# Design review: a minibinder for a halobacterial cupin

## The starting interface

The starting design was a 92-residue minibinder that laid two helices against a cupin type-2 domain-containing protein from Halobacteria. All structures and binding changes here came from computational prediction, with nothing measured.

Target: MFDRYADLDLDPDDDEVQTAELVVTDDVLVKAFALGPGAELSPHEHGDSTNVFHVLDGDVTVIQDGSEEVVSAPGVVLHERGVVHGARNETDETVSFTASLCPLP

Starting design: GEEEEERRRRRRKIIKAAIQFYHQFIYELAKAKKKGGGKKKPSKRSLTVRLRLDNEEFELSVTFYTSDSMLEILIELSAPYLEALKAIFRER

Co-folded model of the target and the binder:
């Protein structure tokens, strides 16, 4: 399991989003995200799924149902079912978080 | 430069810690649910996740009902998990 992630290197350019899937099962998706300065994940929803962000490095602007909040690492954000959510990097450094999505449709 | 390389190294360390956490969490959760058997009534279980960061070992534990979603259980572990990650930064 760890072997396929041993050389994982997320190093986005400005405005770039890079991702890696850390856990993939029938019911669960965990993805790592690295956002370069200025990058954005457009707001969206996952219907019947809950999504948890673990903010790991940097200051992430978290978008929830049209509201925004800066969450500094280390942090946790819960996006309940039906919540429109996204993220933006308004800093000049790379930010990192994981998103854990369950259940999967 | 030198500062960019240090930030990249820190990011790799953080991602390795996250991989360790999530894989152990999934494994331990599956193991804890197996002890109760298949389609029984919700019952109370516990699980423990161990993280080794630098020279420290962190033990993260939670009790849960087998009917709880994985993310509900993950949320219960989030605070101690994130506190353990501070050991990587020392400056937070």
């Amino acid at each position: 399991m760890f072997d396929r992630y041993a050389d994982l290197d997320l190093d986005p350019d400005d405005d770039e989003v890079q991702t890696a899937e850390l856990v993939v099962t029938d019911d669960v998706l965990v993805k790592a995200f690295a956002l370069g300065p200025g990058a954005e994940l457009s707001p969206h929803e996952h219907g019947d799924s809950t999504n948890v962000f673990h903010v790991l490095d940097g200051d992430v602007t978290v978008i929830q149902d049209g509201s925004e909040e800066v969450v500094s690492a280390p942090g946790v954000v819960l996006h309940e079912r039906g919540v429109v959510h996204g993220a933006r990097n308004e800093t000049d450094e790379t930010v990192s978080f994981t998103a854990s999505l369950c259940p999967l449709p | 430069g030198e500062e960019e390389e240090e930030r990249r190294r820190r990011r790799r360390k953080i991602i390795k810690a996250a991989i360790q956490f999530y894989h152990q969490f999934i494994y331990e959760l599956a193991k804890a649910k197996k002890k109760g058997g298949g389609k029984k009534k919700p019952s109370k279980r516990s699980l423990t996740v161990r993280l080794r960061l630098d020279n420290e070992e962190f033990e993260l534990s939670v009790t849960f009902y087998t009917s709880d979603s994985m993310l509900e259980i993950l949320i219960e572990l989030s605070a101690p998990y994130l506190e353990a990650l501070k050991a990587i930064f020392r400056e937070r």

Arginines early in binder helix 1 paired with the target's Asp9, Asp11 and Asp57. Further along, binder Ile15 and Ile19 rested on a hydrophobic patch that included target Tyr5, Leu8, Leu10 and Leu22, while binder Tyr22 hydrogen-bonded to His54 and Thr98. Helix 2 presented a mostly nonpolar face to the target's strands, from Val28 and Cys102 past His54 to the Pro74 loop.

Each step mutated the reference, meaning the best design so far. Mutated residues always belong to the binder, and the residues they contact belong to the target.

## Helix 2 and the target's strands

Step 1 combined Lys16 to Glu, Met70 to Phe, Leu82 to His and Leu85 to Asn. Met70 had packed against Val28 and Cys102, and Leu82 against His54 and Pro74 through Val76, while Lys16 and Leu85 only grazed Ala6 and Leu56. Computed binding went down sharply, and no reliable complex emerged. Polar groups at 82 and 85 may have suited this largely nonpolar surface poorly, though no mutation was isolated.

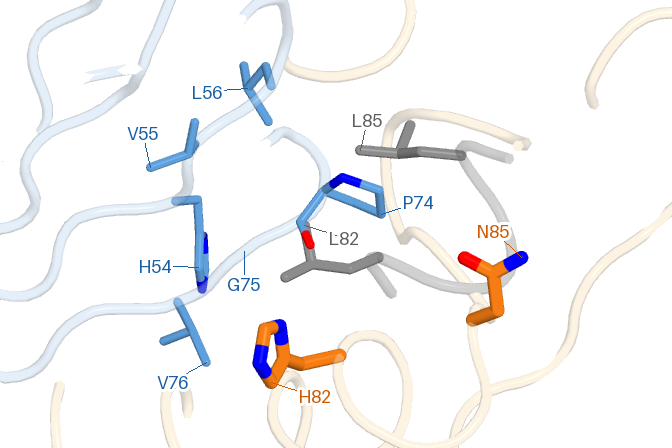
Leu82 to His and Leu85 to Asn, overlaid on the earlier pose near target His54, Leu56 and Pro74, with old side chains gray, new ones orange and target residues blue. Each close-up shows one of several predicted models, with close polar atoms joined by dashes; a bond that most other predictions lack is treated as absent in the text.

Step 2 made Lys16 to Tyr, Leu74 to Thr, Leu82 to Ile and Lys86 to Asp. Lys16 had brushed Ala6, both leucines had touched His54, and Leu82 and Lys86 had met Pro74. The set was predicted to be severely damaging, leaving the binder's placement uncertain. Threonine and isoleucine branch near the backbone and may have fitted the helical face less well than leucine.

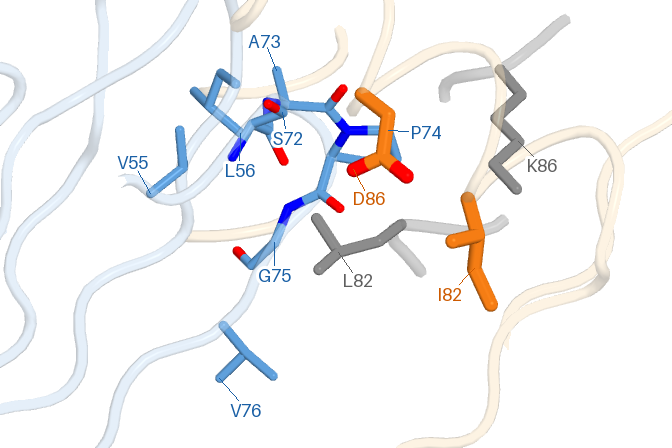
Leu82 to Ile and Lys86 to Asp, overlaid on the earlier pose near target Pro74, Gly75 and Val76.

Step 3 paired Ile75 to Leu with Leu85 to Ile. Ile75 had contacted Val52 and Leu78, and Leu85 had just reached Leu56. Predicted binding was improved, and both mutations entered the reference. Leu75 retained only Val52, and Ile85 still lay at the fringe of Leu56. Both sites stayed hydrophobic, but the contacts did not explain the gain.

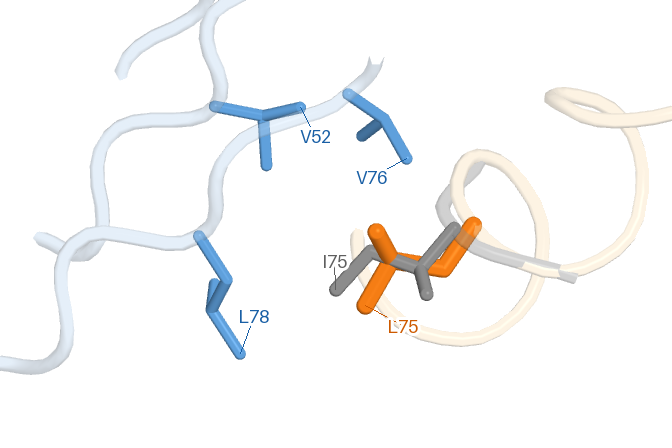
Ile75 to Leu beside target Val52, Val76 and Leu78.

Step 4 introduced Ile15 to Glu and Leu82 to Val. Ile15 had sat on Leu8 and Leu10, and Leu82 on Pro74 and Gly75. The pair was computed to be highly unfavorable, with no dependable binding mode. A charge against two leucines was probably costly, and valine may have been too short at 82.

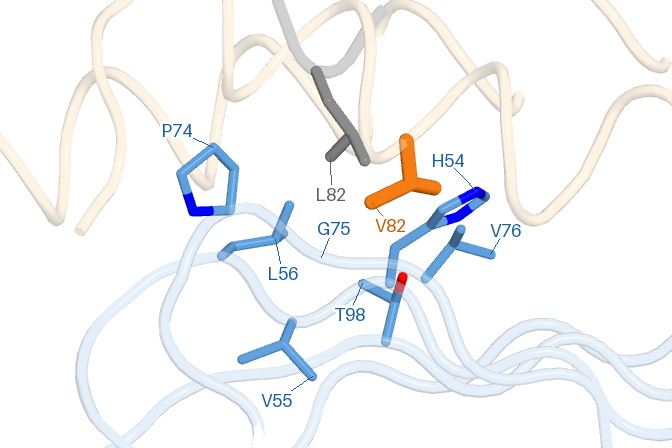
Leu82 to Val, overlaid on the earlier pose near target His54, Pro74, Gly75 and Val76.

## The target's acidic rim

Step 5 brought Lys86 to Phe and Phe89 to Asp, at residues that had leaned on Pro74 and Asp57 respectively. Predicted binding was greatly reduced, and the complex could not be modelled with confidence. Repulsion between the new aspartate and target Asp57 was a plausible cause, although Phe86 could have contributed.

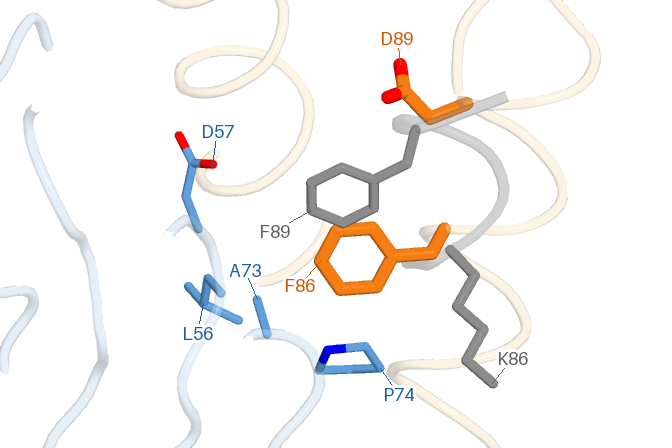
Lys86 to Phe and Phe89 to Asp near target Asp57 and Pro74.

Step 6 joined Arg11 to Thr with Leu74 to Thr. Arg11 had formed a salt bridge with Asp11, hydrogen-bonded to the Leu10 backbone and packed against Thr94; Leu74 had rested on His54. Computed binding went down steeply, without a credible pose. Threonine lacked arginine's charge and reach, but Thr74 had also appeared in step 2, so either site could have been responsible.

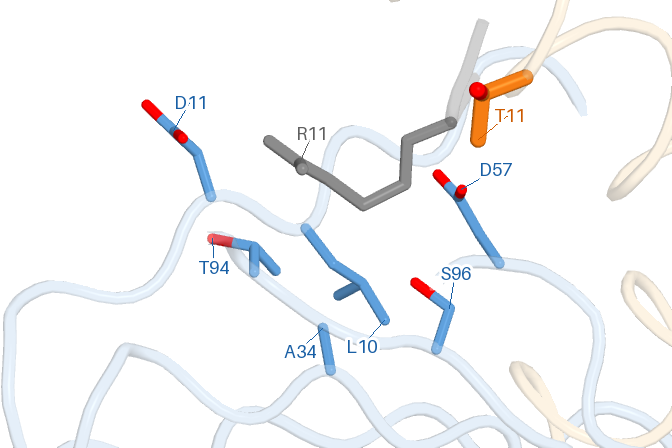
Arg11 to Thr, overlaid on the earlier pose near target Leu10, Asp11 and Thr94.

In step 7 the mutations were Lys16 to Ala and Gln24 to Asp. In this reference Lys16 paired with Asp7, while Gln24 had no lasting contact. Together they were predicted to be very damaging, and the binder found no secure position. Losing a salt bridge while adding negative charge may have weakened attraction to this acidic target.

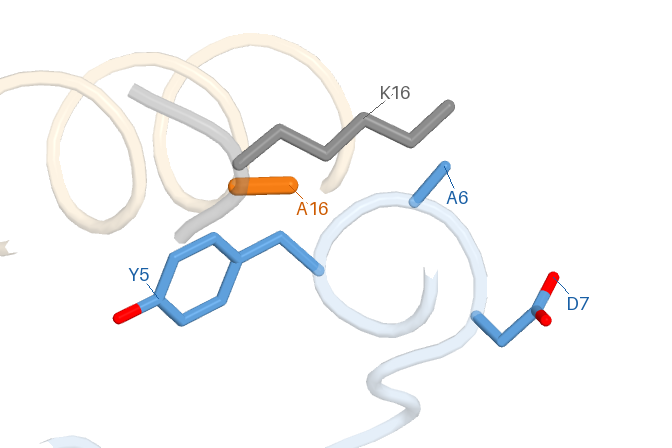
Lys16 to Ala near target Tyr5, Ala6 and Asp7.

## The sheet around target His54 and its margins

Step 8 tested Arg12 to Pro and Tyr22 to Phe. Arg12 had made a salt bridge with Asp9. Tyr22 had packed against Val30 and Thr98 and hydrogen-bonded to His54, Thr98 and Ser100. The variant was computed to be strongly unfavorable and gave no trustworthy complex. Proline may have distorted helix 1 as well as removing a charge, and phenylalanine lacked the hydroxyl that suited the sheet's polar side chains.

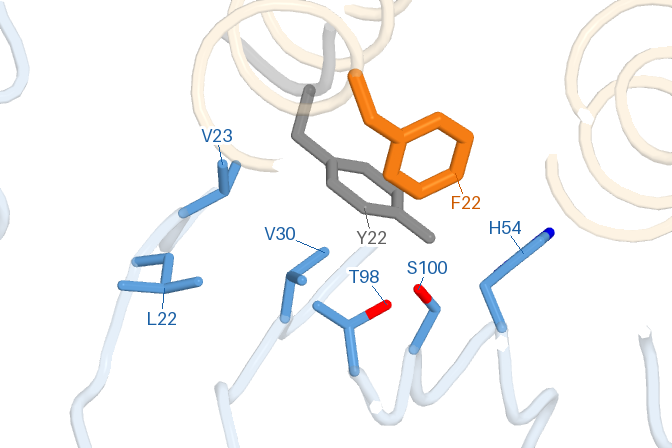
Tyr22 to Phe among target Val30, His54, Thr98 and Ser100.

Step 9 made Arg8 to Ser and Leu71 to Met. Arg8 had bridged Asp9 and Asp11, and Leu71 had touched Thr50 and Val52. Predicted binding was much reduced. The binder shifted, Ser8 made no stable contact, and Met71 kept Thr50 but exchanged Val52 for Ser100 and Cys102. The missing salt bridges were a likely cost, though the repacking may also have mattered.

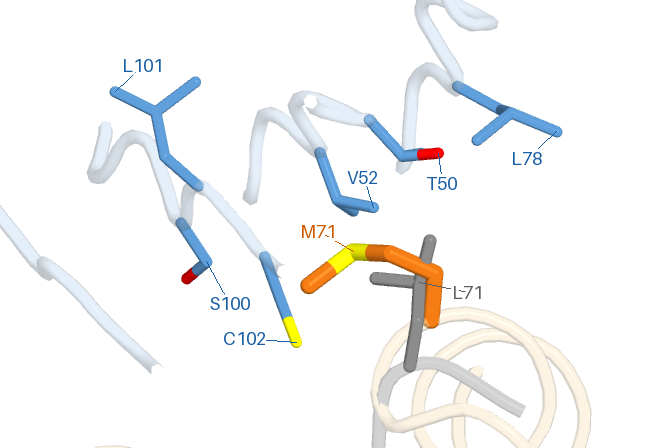
Leu71 to Met near target Thr50, Val52, Ser100 and Cys102.

Step 10 combined Met70 to Phe with Phe89 to Arg. Met70 had lain against Val28 and Cys102, and Phe89 against Asp57. Computed binding went up, and both mutations were carried forward. Phe70 kept the same partners, while Arg89 formed a salt bridge with Asp57 and a hydrogen bond to the Ala73 backbone. Binder Ile85 settled onto Leu56, and Lys86 eased away from Pro74. Charge pairing was the likeliest explanation, consistent with the result for Asp89 in step 5, though Phe70 may have helped.

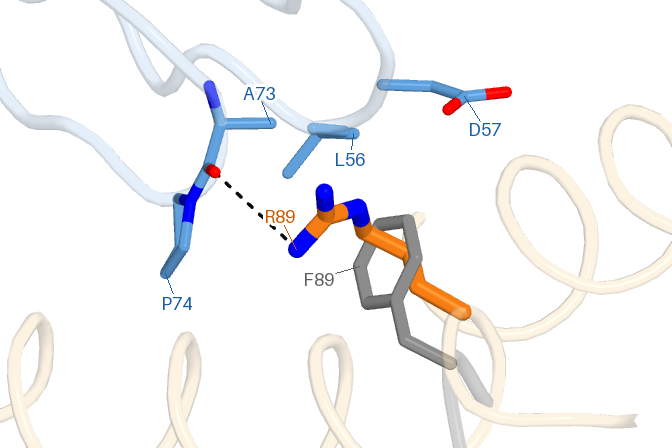
Phe89 to Arg near target Asp57 and Ala73.

Step 11 comprised Arg10 to Gln, Ile19 to Leu, Tyr22 to Leu and Tyr81 to Phe. Arg10 had paired with Asp57, and Ile19 had contacted Tyr5, Leu8 and Leu22. Tyr22 had touched Val23 and Val30 and hydrogen-bonded to His54 and Ser100, while Tyr81 had covered His54 and Leu56. The combination was predicted to be heavily damaging, with no well-defined pose. Losing the salt bridge or, again, the hydroxyl at 22 could have accounted for it.

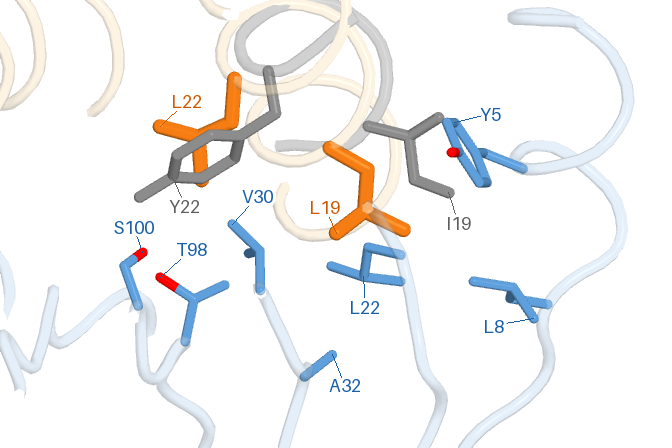
Ile19 to Leu and Tyr22 to Leu near target Tyr5, Leu8, Leu22, Val30 and Ser100.

Step 12 took Ile19 to Leu and Tyr81 to Phe, from the same contacts as in step 11, and added Lys33 to Arg and Ala84 to Val, neither of which had steadily touched the target. This set was computed to be favorable, and all four mutations joined the reference. Leu19 and Phe81 kept their predecessors' partners, and Arg33 and Val84 stayed out of contact. Binder Tyr22 gained packing against Leu22 and His54 and traded its Ser100 hydrogen bond for one to Thr98, while Leu82 left His54. Subtle repacking may have helped, but no single mutation could be credited. The result also pointed to position 10 or 22 as the problem in step 11.

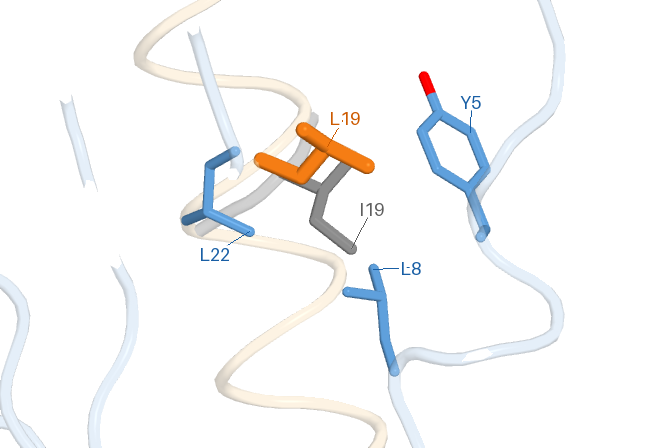
Ile19 to Leu against target Tyr5, Leu8 and Leu22.

## Helix 1 and the target's N-terminal patch

Step 13 made Ile14 to Glu, Leu19 to Phe, Leu75 to Glu and Phe81 to Trp. Ile14 had contacted Leu56 and Asp57; Leu19, the Tyr5 patch; Leu75, Val52; and Phe81, His54 and Leu56. Computed binding went far down, and no convincing complex formed. The glutamates faced nonpolar or acidic partners, and the larger rings may have crowded the interface.

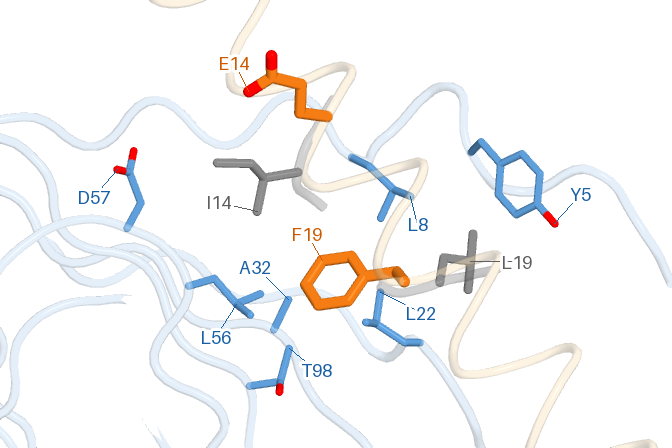
Leu19 to Phe and Ile14 to Glu, overlaid on the earlier pose near target Tyr5, Leu22, Leu56 and Asp57.

Step 14 paired His23 to Ile with Phe58 to Tyr. His23 had hydrogen-bonded to the Leu22 backbone, whereas Phe58, on a binder strand, had no regular contact. Predicted binding was substantially reduced. Ile23 packed against Tyr5 and Leu22, and Tyr58 remained off the interface. Among other rearrangements, binder Arg8 lost its Asp9 salt bridge and Ile15 left Leu10. The added packing apparently did not compensate for the lost interactions.

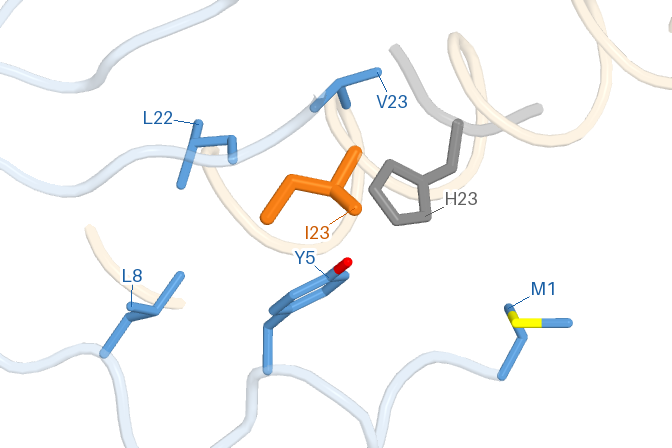
His23 to Ile near target Tyr5, Leu8 and Leu22.

Step 15 coupled His23 to Ile, again replacing the backbone hydrogen-bonding residue, with Ala30 to Ser at a site without persistent contact. The pair was predicted to be markedly damaging. In a shifted pose, Ile23 met Tyr5, Leu22 and Val23, and Ser30 hydrogen-bonded to Thr25 and Asp27. Binder Arg11 moved from Asp11 to Asp57, and Arg8 again lost Asp9. The new contacts seemed to come at the expense of the original alignment.

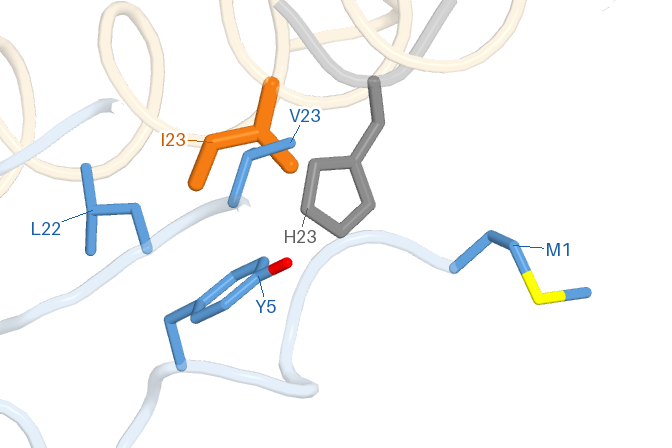
His23 to Ile near target Tyr5, Leu22 and Val23.

Step 16 introduced Ala18 to Phe, Gln24 to Trp, Lys86 to Asp and Arg89 to Ser. Ala18 had lightly touched Leu22, Leu56 and Thr98, Gln24 had no fixed partner, and Lys86 had skimmed Pro74. Arg89 had paired with Asp57 and rested on Ala73. These were computed to be deeply unfavorable, leaving the pose unresolved. Phenylalanine probably lacked room at 18, and the helix 2 mutations removed positive charge near Asp57.

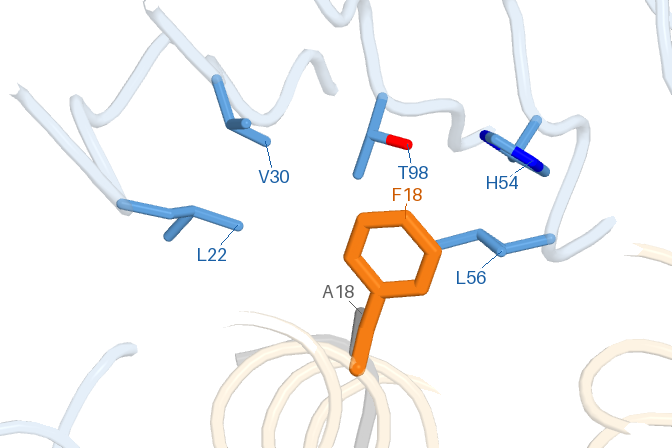
Ala18 to Phe among target Leu22, Leu56 and Thr98.

Step 17 combined Ile15 to Val with His23 to Ile, at the residues that had contacted Leu8 and Leu10, and the Leu22 backbone, respectively. Computed binding went down by a wide margin. The binder moved, placing Val15 on Asp57 and Ser96 and Ile23 on Tyr5, Leu8, Leu22 and Val23. Binder Arg8 once more lost Asp9. Since all three Ile23 variants fared poorly with different accompanying mutations, histidine's hydrogen bond probably helped position helix 1.

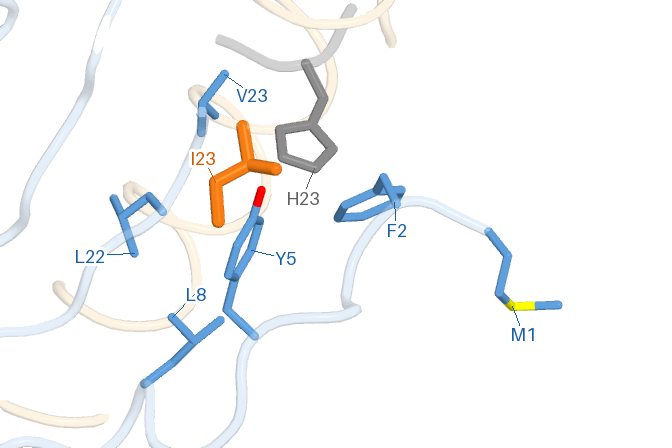
His23 to Ile near target Tyr5, Leu8, Leu22 and Val23.

## The whole interface

The best design was that of step 12, which also carried the mutations from steps 3 and 10. Its predicted binding was greatly improved over the start, and its interface was modelled with confidence.

Final design: GEEEEERRRRRRKIIKAALQFYHQFIYELAKARKKGGGKKKPSKRSLTVRLRLDNEEFELSVTFYTSDSFLEILLELSAPFLEVIKAIRRER

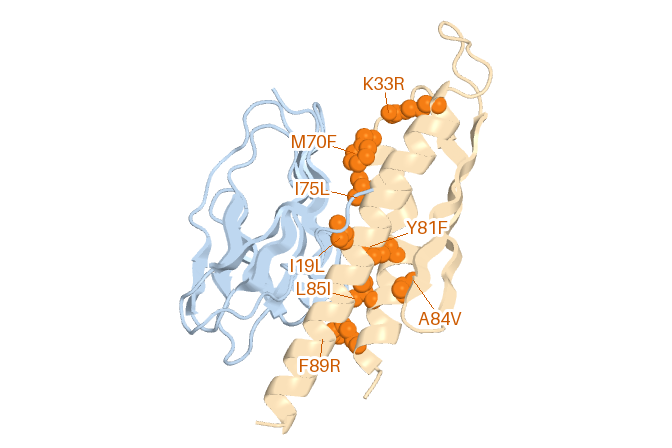
The final complex, with the target pale blue, the binder pale orange and side chains that differ from the start as orange spheres.

The predictions favored positive charge along the target's acidic rim: binder arginines at 7, 8, 11 and 12 facing Glu93, Asp9 and Asp11, and Arg89 facing Asp57. At the center they favored polar anchors, with binder Tyr22 bonding to His54 and Thr98, His23 to the Leu22 backbone, and Ser78 (never varied) to His54.

Around these, the favored side chains were hydrophobic. Binder Ile15 and Leu19 covered the target's N-terminal patch, Ile14, Phe81 and Ile85 met Leu56, and Leu82 lay on Pro74 through Val76. Phe70 and leucines at 71, 74 and 75 spanned the target surface from Val28 and Cys102 to His54.

The predictions argued against acids near Asp57 or on nonpolar patches, stripping helix 1 of positive charge, adding bulk at 18, replacing Leu74 or Leu82, and trading the hydrogen bonds at 22 and 23 for hydrophobic contact. Because mutations always came in groups, each preference remained an inference, best supported where it recurred.